Mutating a minibinder against a red clover resistance protein

The target was a putative TIR-NBS-LRR resistance protein from Trifolium pratense, possibly a single domain of it: MNRNESELVEQIAMDILQKLDSITSGGLERRINTYKQIAQQKLEKSLRTGNLVDMEELITTLYQLAELKLEKAKSTDDSTVWGDVLATYERIMQLKQDKWMRTFNTKDLEDLKATRNHVLYIQREQSNRKMGFRGI

The starting binder had 70 residues: SSSEEESDSEFSAEVIRQLRRLRDQVDELLDYRDAADGDEDLEEALERAAEGAADAAEDLLRIYLAYRAA

Computed backbone of the complex, before any changes:
Amino acid sequence: MNRNESELVEQIAMDILQKLDSITSGGLERRINTYKQIAQQKLEKSLRTGNLVDMEELITTLYQLAELKLEKAKSTDDSTVWGDVLATYERIMQLKQDKWMRTFNTKDLEDLKATRNHVLYIQREQSNRKMGFRGI
Amino acid sequence: SSSEEESDSEFSAEVIRQLRRLRDQVDELLDYRDAADGDEDLEEALERAAEGAADAAEDLLRIYLAYRAA
């Protein structure tokens, strides 16, 4: 099976779940758990093959997962969830650093820097919520 | 072999067809939600249908991922 078929299955399934978010109870948690399953499969494949394409697919899935976890963190203001968001982005940064070390192209370096800046923004957002308006 | 490769392609194509059909049904469901106009019995029925659709989408994805892992 080719990459396009796998992407299409994932894309359609997640599109359905997203459309149902406003009606179903726990829709965000459902989408998080689904991305966790997809990420686990892609991690196992990436470890088995060691190729850049599988690494890139894992990175993309983890980014989507991290963004959903961030949405949960903002809505619950739960410090455990905030920690989980940061841990997920740390994993993404480790993978992006590994990718850059294999390619040495400017695009991958700038992508790593952008992710690091995003983590700093997330950390600032967490701090501001604990302190109220201090970060203004 | 060629036979297994054709079977894999047919399975993936069937999963995609089922997901597309399900997405069309969800679009219809959302249209009914817009027409519900605050009717509590209809809203409750729509919520149950939406939970079923979400379960179906997860099941199709889970089946697909298990197939790919084998």

The site was mostly helical. The target offered a hydrophobic strip of V9, I12, A13, I16, L17, L20 and I23, bordered by the charged E5, D15 and K19. Its T24 and S25 lay in a loop, followed by a helical stretch bearing R30, T34, Q37, I38 and Q41. The binder laid two helices against this surface.

All structures and outcomes here were computed, and remain predictions unverified by experiment. Each trial mutated the current lead, the best design so far, and was compared with it.

1. R33N+A50Q+Y64L. Binder R33 hydrogen-bonded to target S22, A50 rested on target I23, and Y64 lay against target S6 and V9. Under these mutations, predicted binding was far worse, and they were dropped. Q50 added contact with target L20, and L64 traded target S6 for M1. N33 lost the bond to target S22, probably because asparagine was too short to reach it.

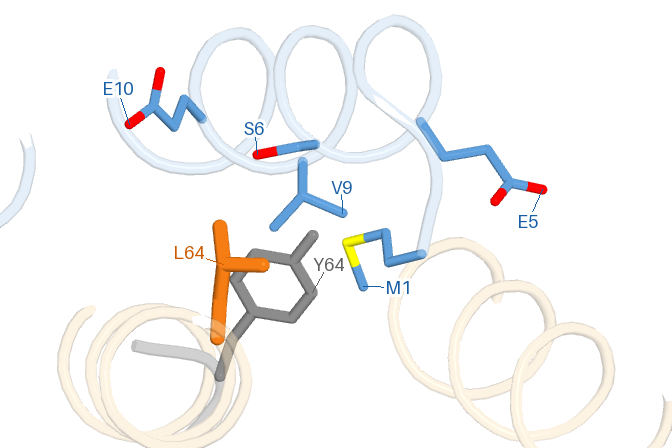
Binder Y64L near target M1, S6 and V9, with the old side chain gray, the new one orange and target residues blue. Throughout, dashed lines are the polar contacts of just the one model drawn; the description keeps to bonds found in a majority of the models.

2. L29R+E51D+L61F. Binder L29 grazed target L20, E51 formed a salt bridge with target R30, and L61 nestled among target E10, A13 and I38. Should these mutations be made, the model indicated, recognition would deteriorate sharply, so the current lead stood. R29 found no stable partner, and the shorter D51 lost the salt bridge. F61 also reached target V9 and T34, but its ring may have fitted poorly between the target helices.

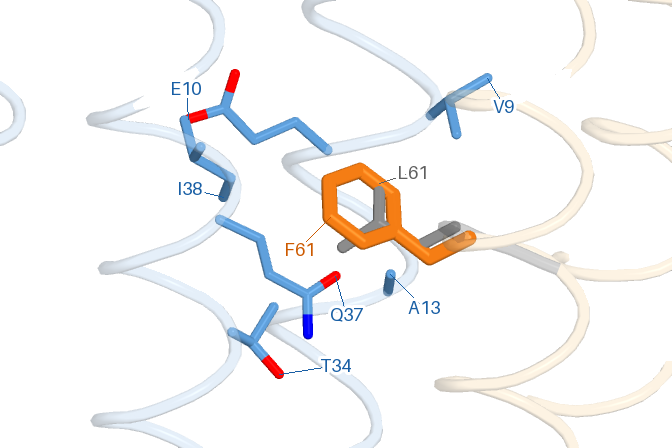
Binder L61F among target V9, E10, A13, T34 and I38.

3. L29Y+A54I+R68Q. Binder L29 was peripheral, A54 sat against target R30, and R68 lay near the like-charged target K45. Given this set, the binder was expected to bind worse, and it was not kept. Y29 made no lasting contact, while Q68 hydrogen-bonded to target S6. I54 reached target L17, L20 and T24, but binder E51 lost its salt bridge to target R30. The extra bulk at 54 may have disturbed that arginine.

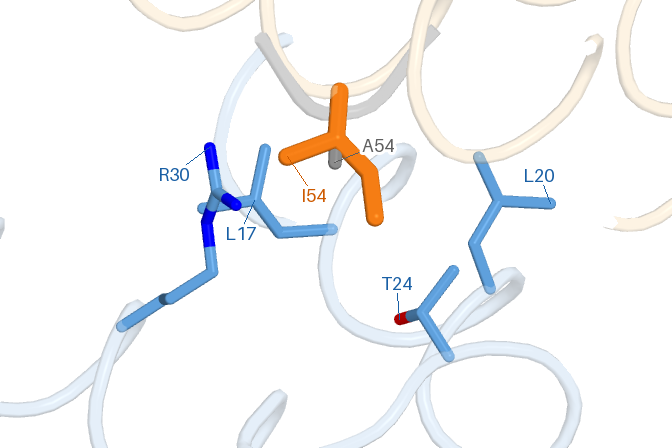
Binder A54I beside target L17, L20, T24 and R30.

4. R23Q+R33K+A69S. Binder R23 lay along target I12, I16 and K19 and paired with target D15. R33 bonded to target S22, and A69 brushed target Q41. Under these mutations, predicted binding was essentially unaffected, and the current lead stayed. Q23 retained only target I16, although binder R20 took up contact with target I12. K33 bonded to the backbone of target S22, and S69 remained marginal. The salt bridge to target D15 therefore seemed dispensable in this setting.

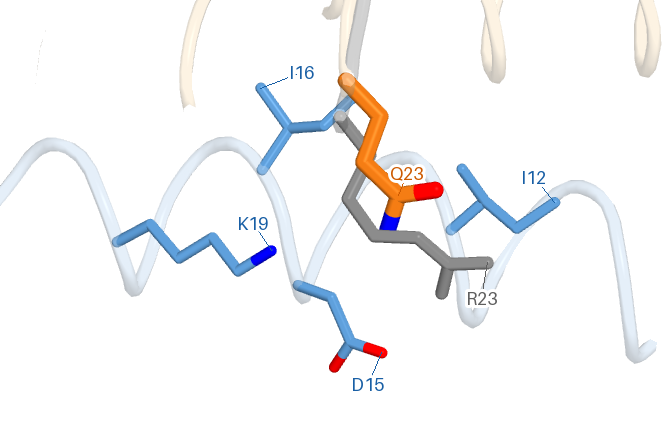
Binder R23Q near target I12, D15, I16 and K19.

5. L22V+A50L+E51N. Binder L22 touched target I16, A50 touched target I23, and E51 met target T24, S25 and R30. Recognition was predicted to deteriorate should these mutations be made, and they were set aside. V22 kept its contact, while L50 shifted to target L20. N51 still held the target loop but, being neutral, formed no salt bridge. As with aspartate, losing the link from 51 to target R30 was a plausible cost.

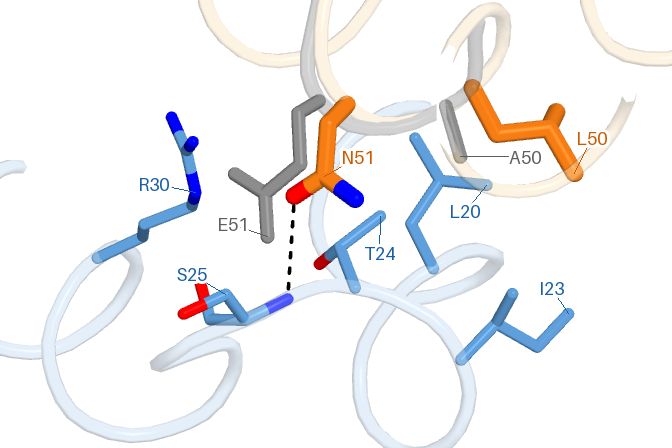
Binder E51N and A50L near target L20, I23, T24, S25 and R30.

6. R23E+E58R+L61Y. Binder R23 paired with target D15, E58 paired with target R30 and leaned on target L17, and L61 sat by target A13 and I38. Given these mutations, the binder was predicted to bind far worse, so none was kept. E23 paired with target K19 but faced the like charge of target D15. R58 exchanged its salt bridge for a hydrogen bond to target T34, and Y61 bonded to target E10. These gains apparently could not offset the reversed charges and a possibly oversized ring.

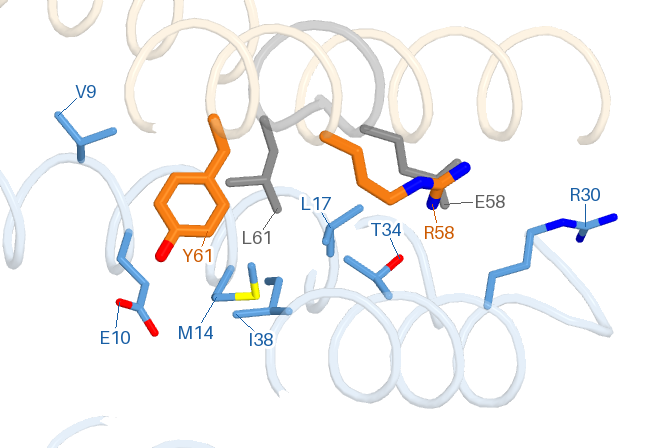
Binder L61Y and E58R among target V9, E10, M14, L17, R30, T34 and I38.

7. L19I+E58K+L61V. Binder L19 covered target V9, I12 and A13, E58 engaged target L17 and R30, and L61 touched target E10, A13 and I38. Under these mutations, computed binding was much weaker, and the current lead remained. I19 kept the same partners. K58 turned toward target T34 and Q37, perhaps repelled by target R30, and V61 no longer reached target A13. Designs with a smaller or larger residue at 61 had both fared poorly, suggesting that leucine fitted well.

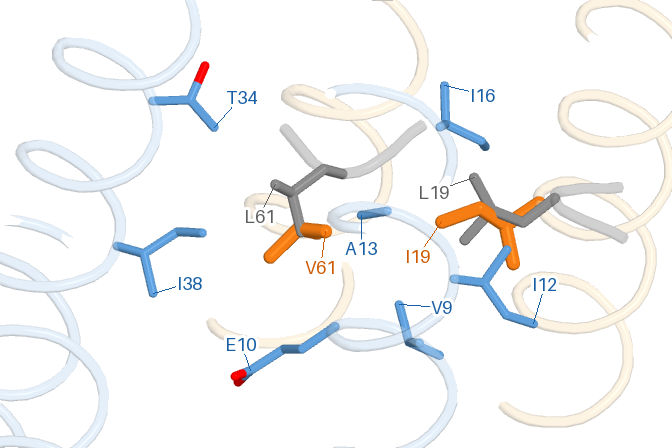
Binder L19I and L61V near target V9, E10, I12, A13 and I38.

8. I16V+V26Y+A54E. Binder I16 touched target E5, L8 and V9, V26 touched target K19 and L20, and A54 faced target R30. Should these mutations be made, recognition was expected to deteriorate severely, and they were discarded. The model could not place this binder reliably, so no contacts could explain the result. Larger side chains at 26 and 54 might have held the helices off the target.

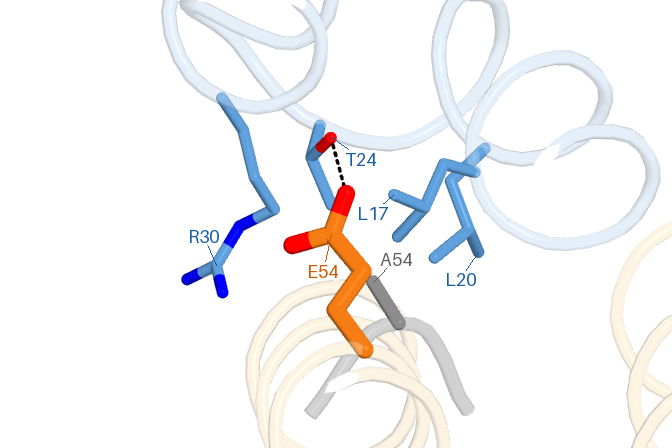
Binder A54E near target L17, L20, T24 and R30.

9. A50G+R62F. Binder A50 rested on target I23, and R62 only skimmed target Q37. Given this pair, the binder was predicted to bind better, and it became the current lead. G50 made just faint contacts, whereas F62 settled against target T34 and Q37. Binder E58 also gained a hydrogen bond to target T34. The ring plausibly covered a surface that the flexible arginine had left exposed, though the two mutations were not tested separately.

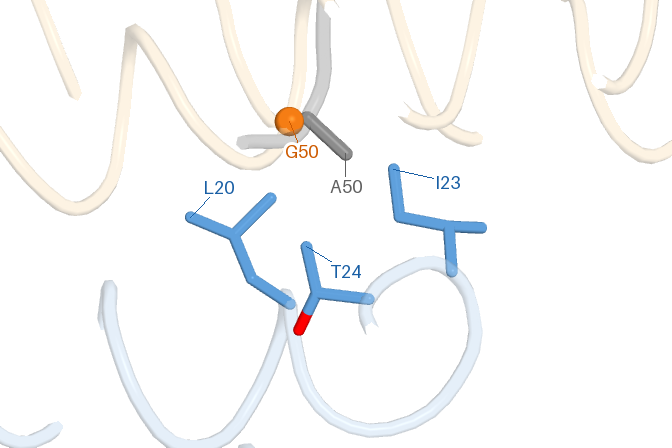
Binder A50G near target L20, I23 and T24.

10. G50A+R68M. Binder G50 lay loosely beside target L20, I23 and T24, and R68 grazed target N2. Under these mutations, modelled binding was about the same, so the current lead was retained. A50 regained target I23, M68 brushed target Q41, and binder E51 lost its salt bridge to target R30. Since alanine could return at no evident cost, F62 was the likelier source of the previous gain, although M68 clouded the comparison.

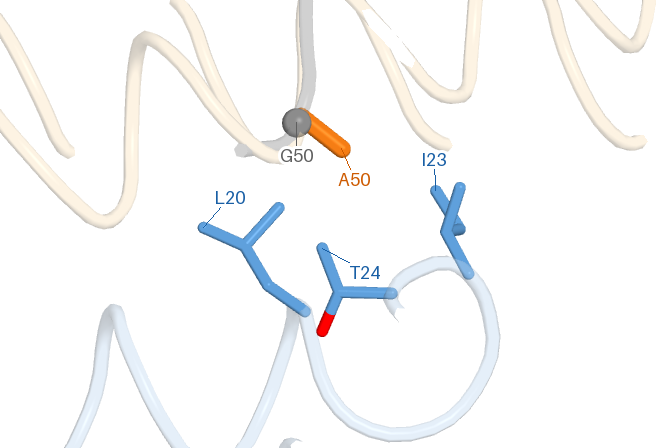
Binder G50A near target L20, I23 and T24.

11. S12F+R23K+A54L. Binder S12 touched target E5, R23 paired with target D15, and A54 lay against target R30. The model forecast a steep decline in recognition should these mutations be made, and none went forward. F12 added target V9, and K23 kept only target I16. L54 reached target L17, L20 and T24, while binder E51 lost its salt bridge to target R30. Trial 4 had tolerated a similar loss at 23, so crowding at 54 or 12 was the stronger suspect.

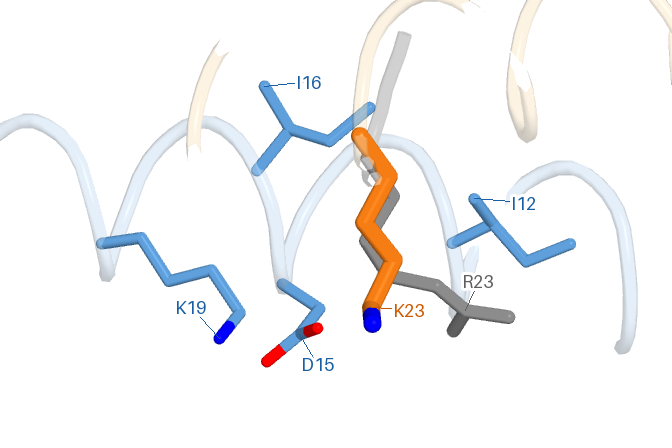
Binder R23K near target I12, D15, I16 and K19.

12. S9R+Y64H+L65M. Binder S9 brushed target E5, Y64 touched target S6 and V9 and bonded to the S6 backbone, and L65 touched target Q41. Given these mutations, the binder was predicted to bind better, and all three entered the current lead. R9 remained marginal, and H64 kept both partners without the hydrogen bond. M65 reached target I38 as well as Q41. Methionine's flexibility may have helped, but these small changes did not clearly explain the gain.

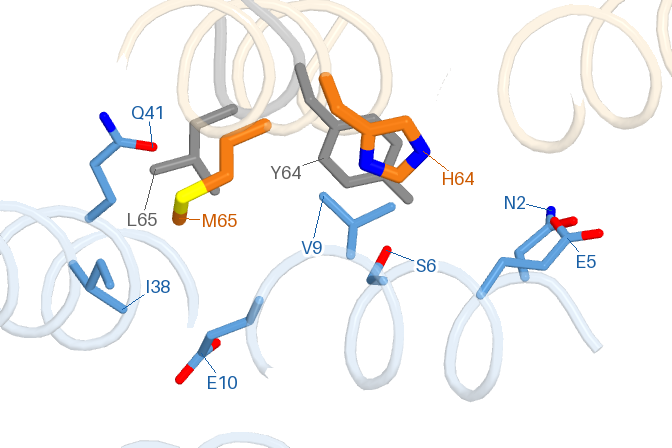
Binder Y64H and L65M near target S6, V9, I38 and Q41.

13. A54L+E58L+H64Y. Binder A54 faced target R30, E58 made polar links to target R30 and T34, and H64 lay on target S6 and V9. Under these mutations, predicted binding was far worse, and the current lead held. L54 spread onto target L17 and L20, L58 lost the polar links, and Y64 touched the same residues as histidine. Tyrosine had served in earlier leads, which pointed to bulk at 54 and a nonpolar residue at 58 as the main problems.

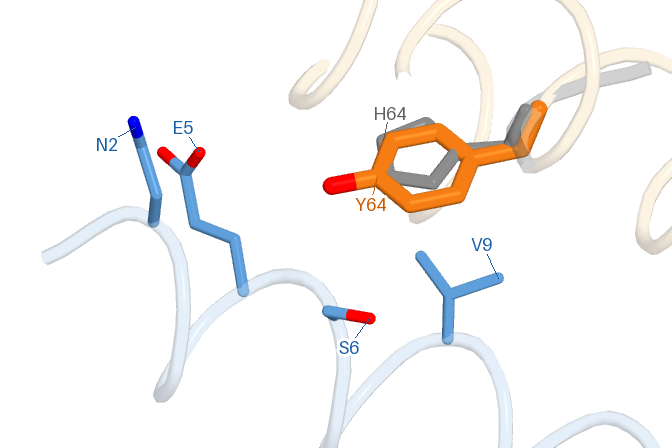
Binder H64Y near target N2, E5, S6 and V9.

14. L19P+R33Y+H64R. Binder L19 covered target V9, I12 and A13, R33 hydrogen-bonded to target S22, and H64 touched target S6 and V9. Should these mutations be made, predicted recognition would fall steeply, so they were dropped. P19 lost target A13, Y33 lost the bonds to target S22, and R64 touched only target M1. Binder V15 and I16 also slipped off target V9, consistent with proline distorting the first helix.

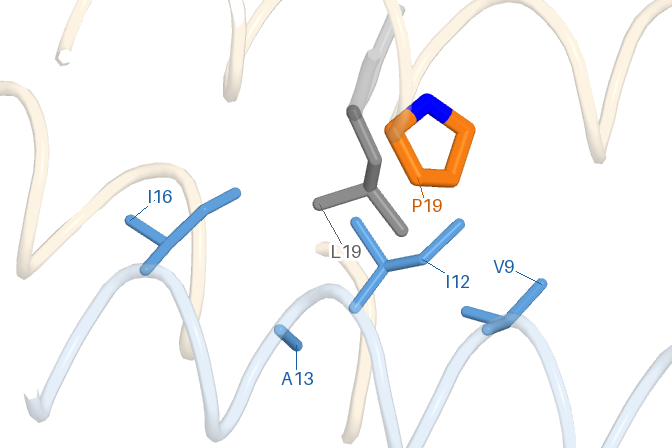
Binder L19P near target V9, I12, A13 and I16.

15. A53I+E58Q+R68E. Binder A53 grazed target L20, E58 linked to target R30 and T34, and R68 now paired with target E5. Given this set, the binder was expected to bind better, and it became the current lead. I53 pressed against target L20, probably burying more of the hydrophobic strip. Q58 hydrogen-bonded to target R30 and T34, suggesting that this position needed suitable polar bonding more than negative charge. E68 exchanged the salt bridge for contact with target M1 and a bond to target S6. No mutation could be credited alone.

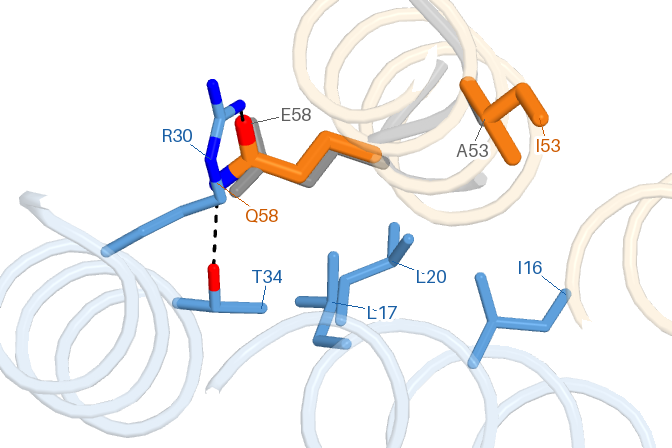
Binder E58Q and A53I near target I16, L17, L20, R30 and T34.

16. D55Y+A57F. Binder D55 formed a salt bridge with target R30, and A57 sat against target I16. Under this pair, computed binding was far worse, and it was not adopted. Y55 had no consistent partner. F57 spread across target A13, I16 and L17, while binder V15 lost target V9 and binder L19 lost target A13. The ring may have wedged the first helix away, compounding the lost salt bridge.

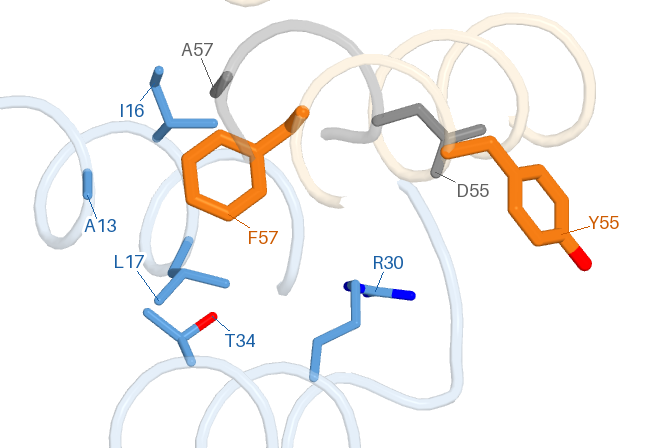
Binder A57F and D55Y near target A13, I16, L17, R30 and T34.

17. V15Y+L19I+Y67F. Binder V15 and L19 both touched target V9, and Y67 touched target M1. Recognition was expected to deteriorate should these mutations be made, and the current lead stayed. Y15 and F67 made no stable contacts. I19 touched target I16 but lost target V9, as did binder I16. Uncovering that valine was a likely cost, though I19 had retained it in trial 7 and might not have been responsible.

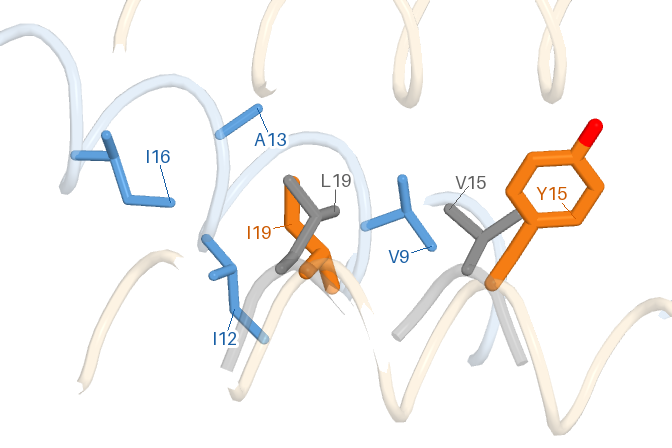
Binder L19I and V15Y near target V9, I12, A13 and I16.

The best design came from trial 15 and carried S9R+A50G+A53I+E58Q+R62F+Y64H+L65M+R68E. Its interface was modelled confidently, and it was predicted to bind far better than the starting binder.

Final sequence: SSSEEESDREFSAEVIRQLRRLRDQVDELLDYRDAADGDEDLEEALERAGEGIADAAQDLLFIHMAYEAA

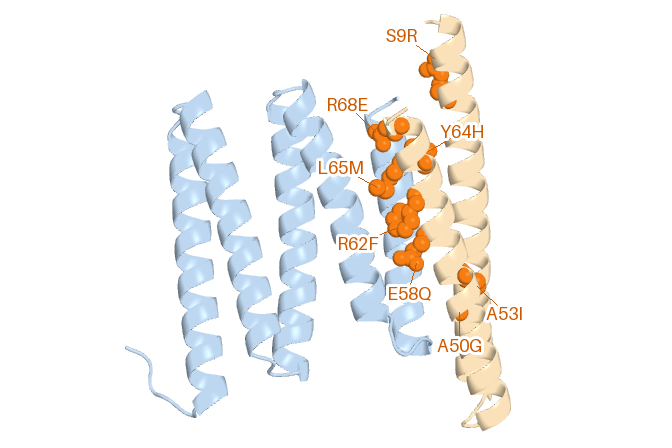
The final complex, with the target pale blue, the binder pale orange and side chains that differ from the start shown as orange spheres.

Because mutations came in groups, the preferences of individual positions remained inferences. Along the target's hydrophobic strip, the predictions favored aliphatic binder residues: V15, I16 and L19 over target V9, V26 and I53 by target L20, and L61 between target A13 and I38. Binder positions 54 and 57 seemed to need the small size of alanine, and 50 did best as glycine or alanine.

Around target R30, the predictions favored acidic binder residues at 51 and 55, with glutamine or glutamate at 58. At the edges, they favored a long, basic side chain at binder 33 for target S22, phenylalanine at 62 for target T34 and Q37, and histidine or tyrosine at 64 for target S6 and V9. Binder M65 by target I38 and Q41, and E68 by target S6, also belonged to improved designs.

The predictions argued against bulk at binder positions 54 and 57, aromatic rings or valine at 61, basic or nonpolar residues at 58, and proline within the first helix. Larger side chains often touched more of the target in designs predicted to bind worse, so close fit appeared to matter more than added contact.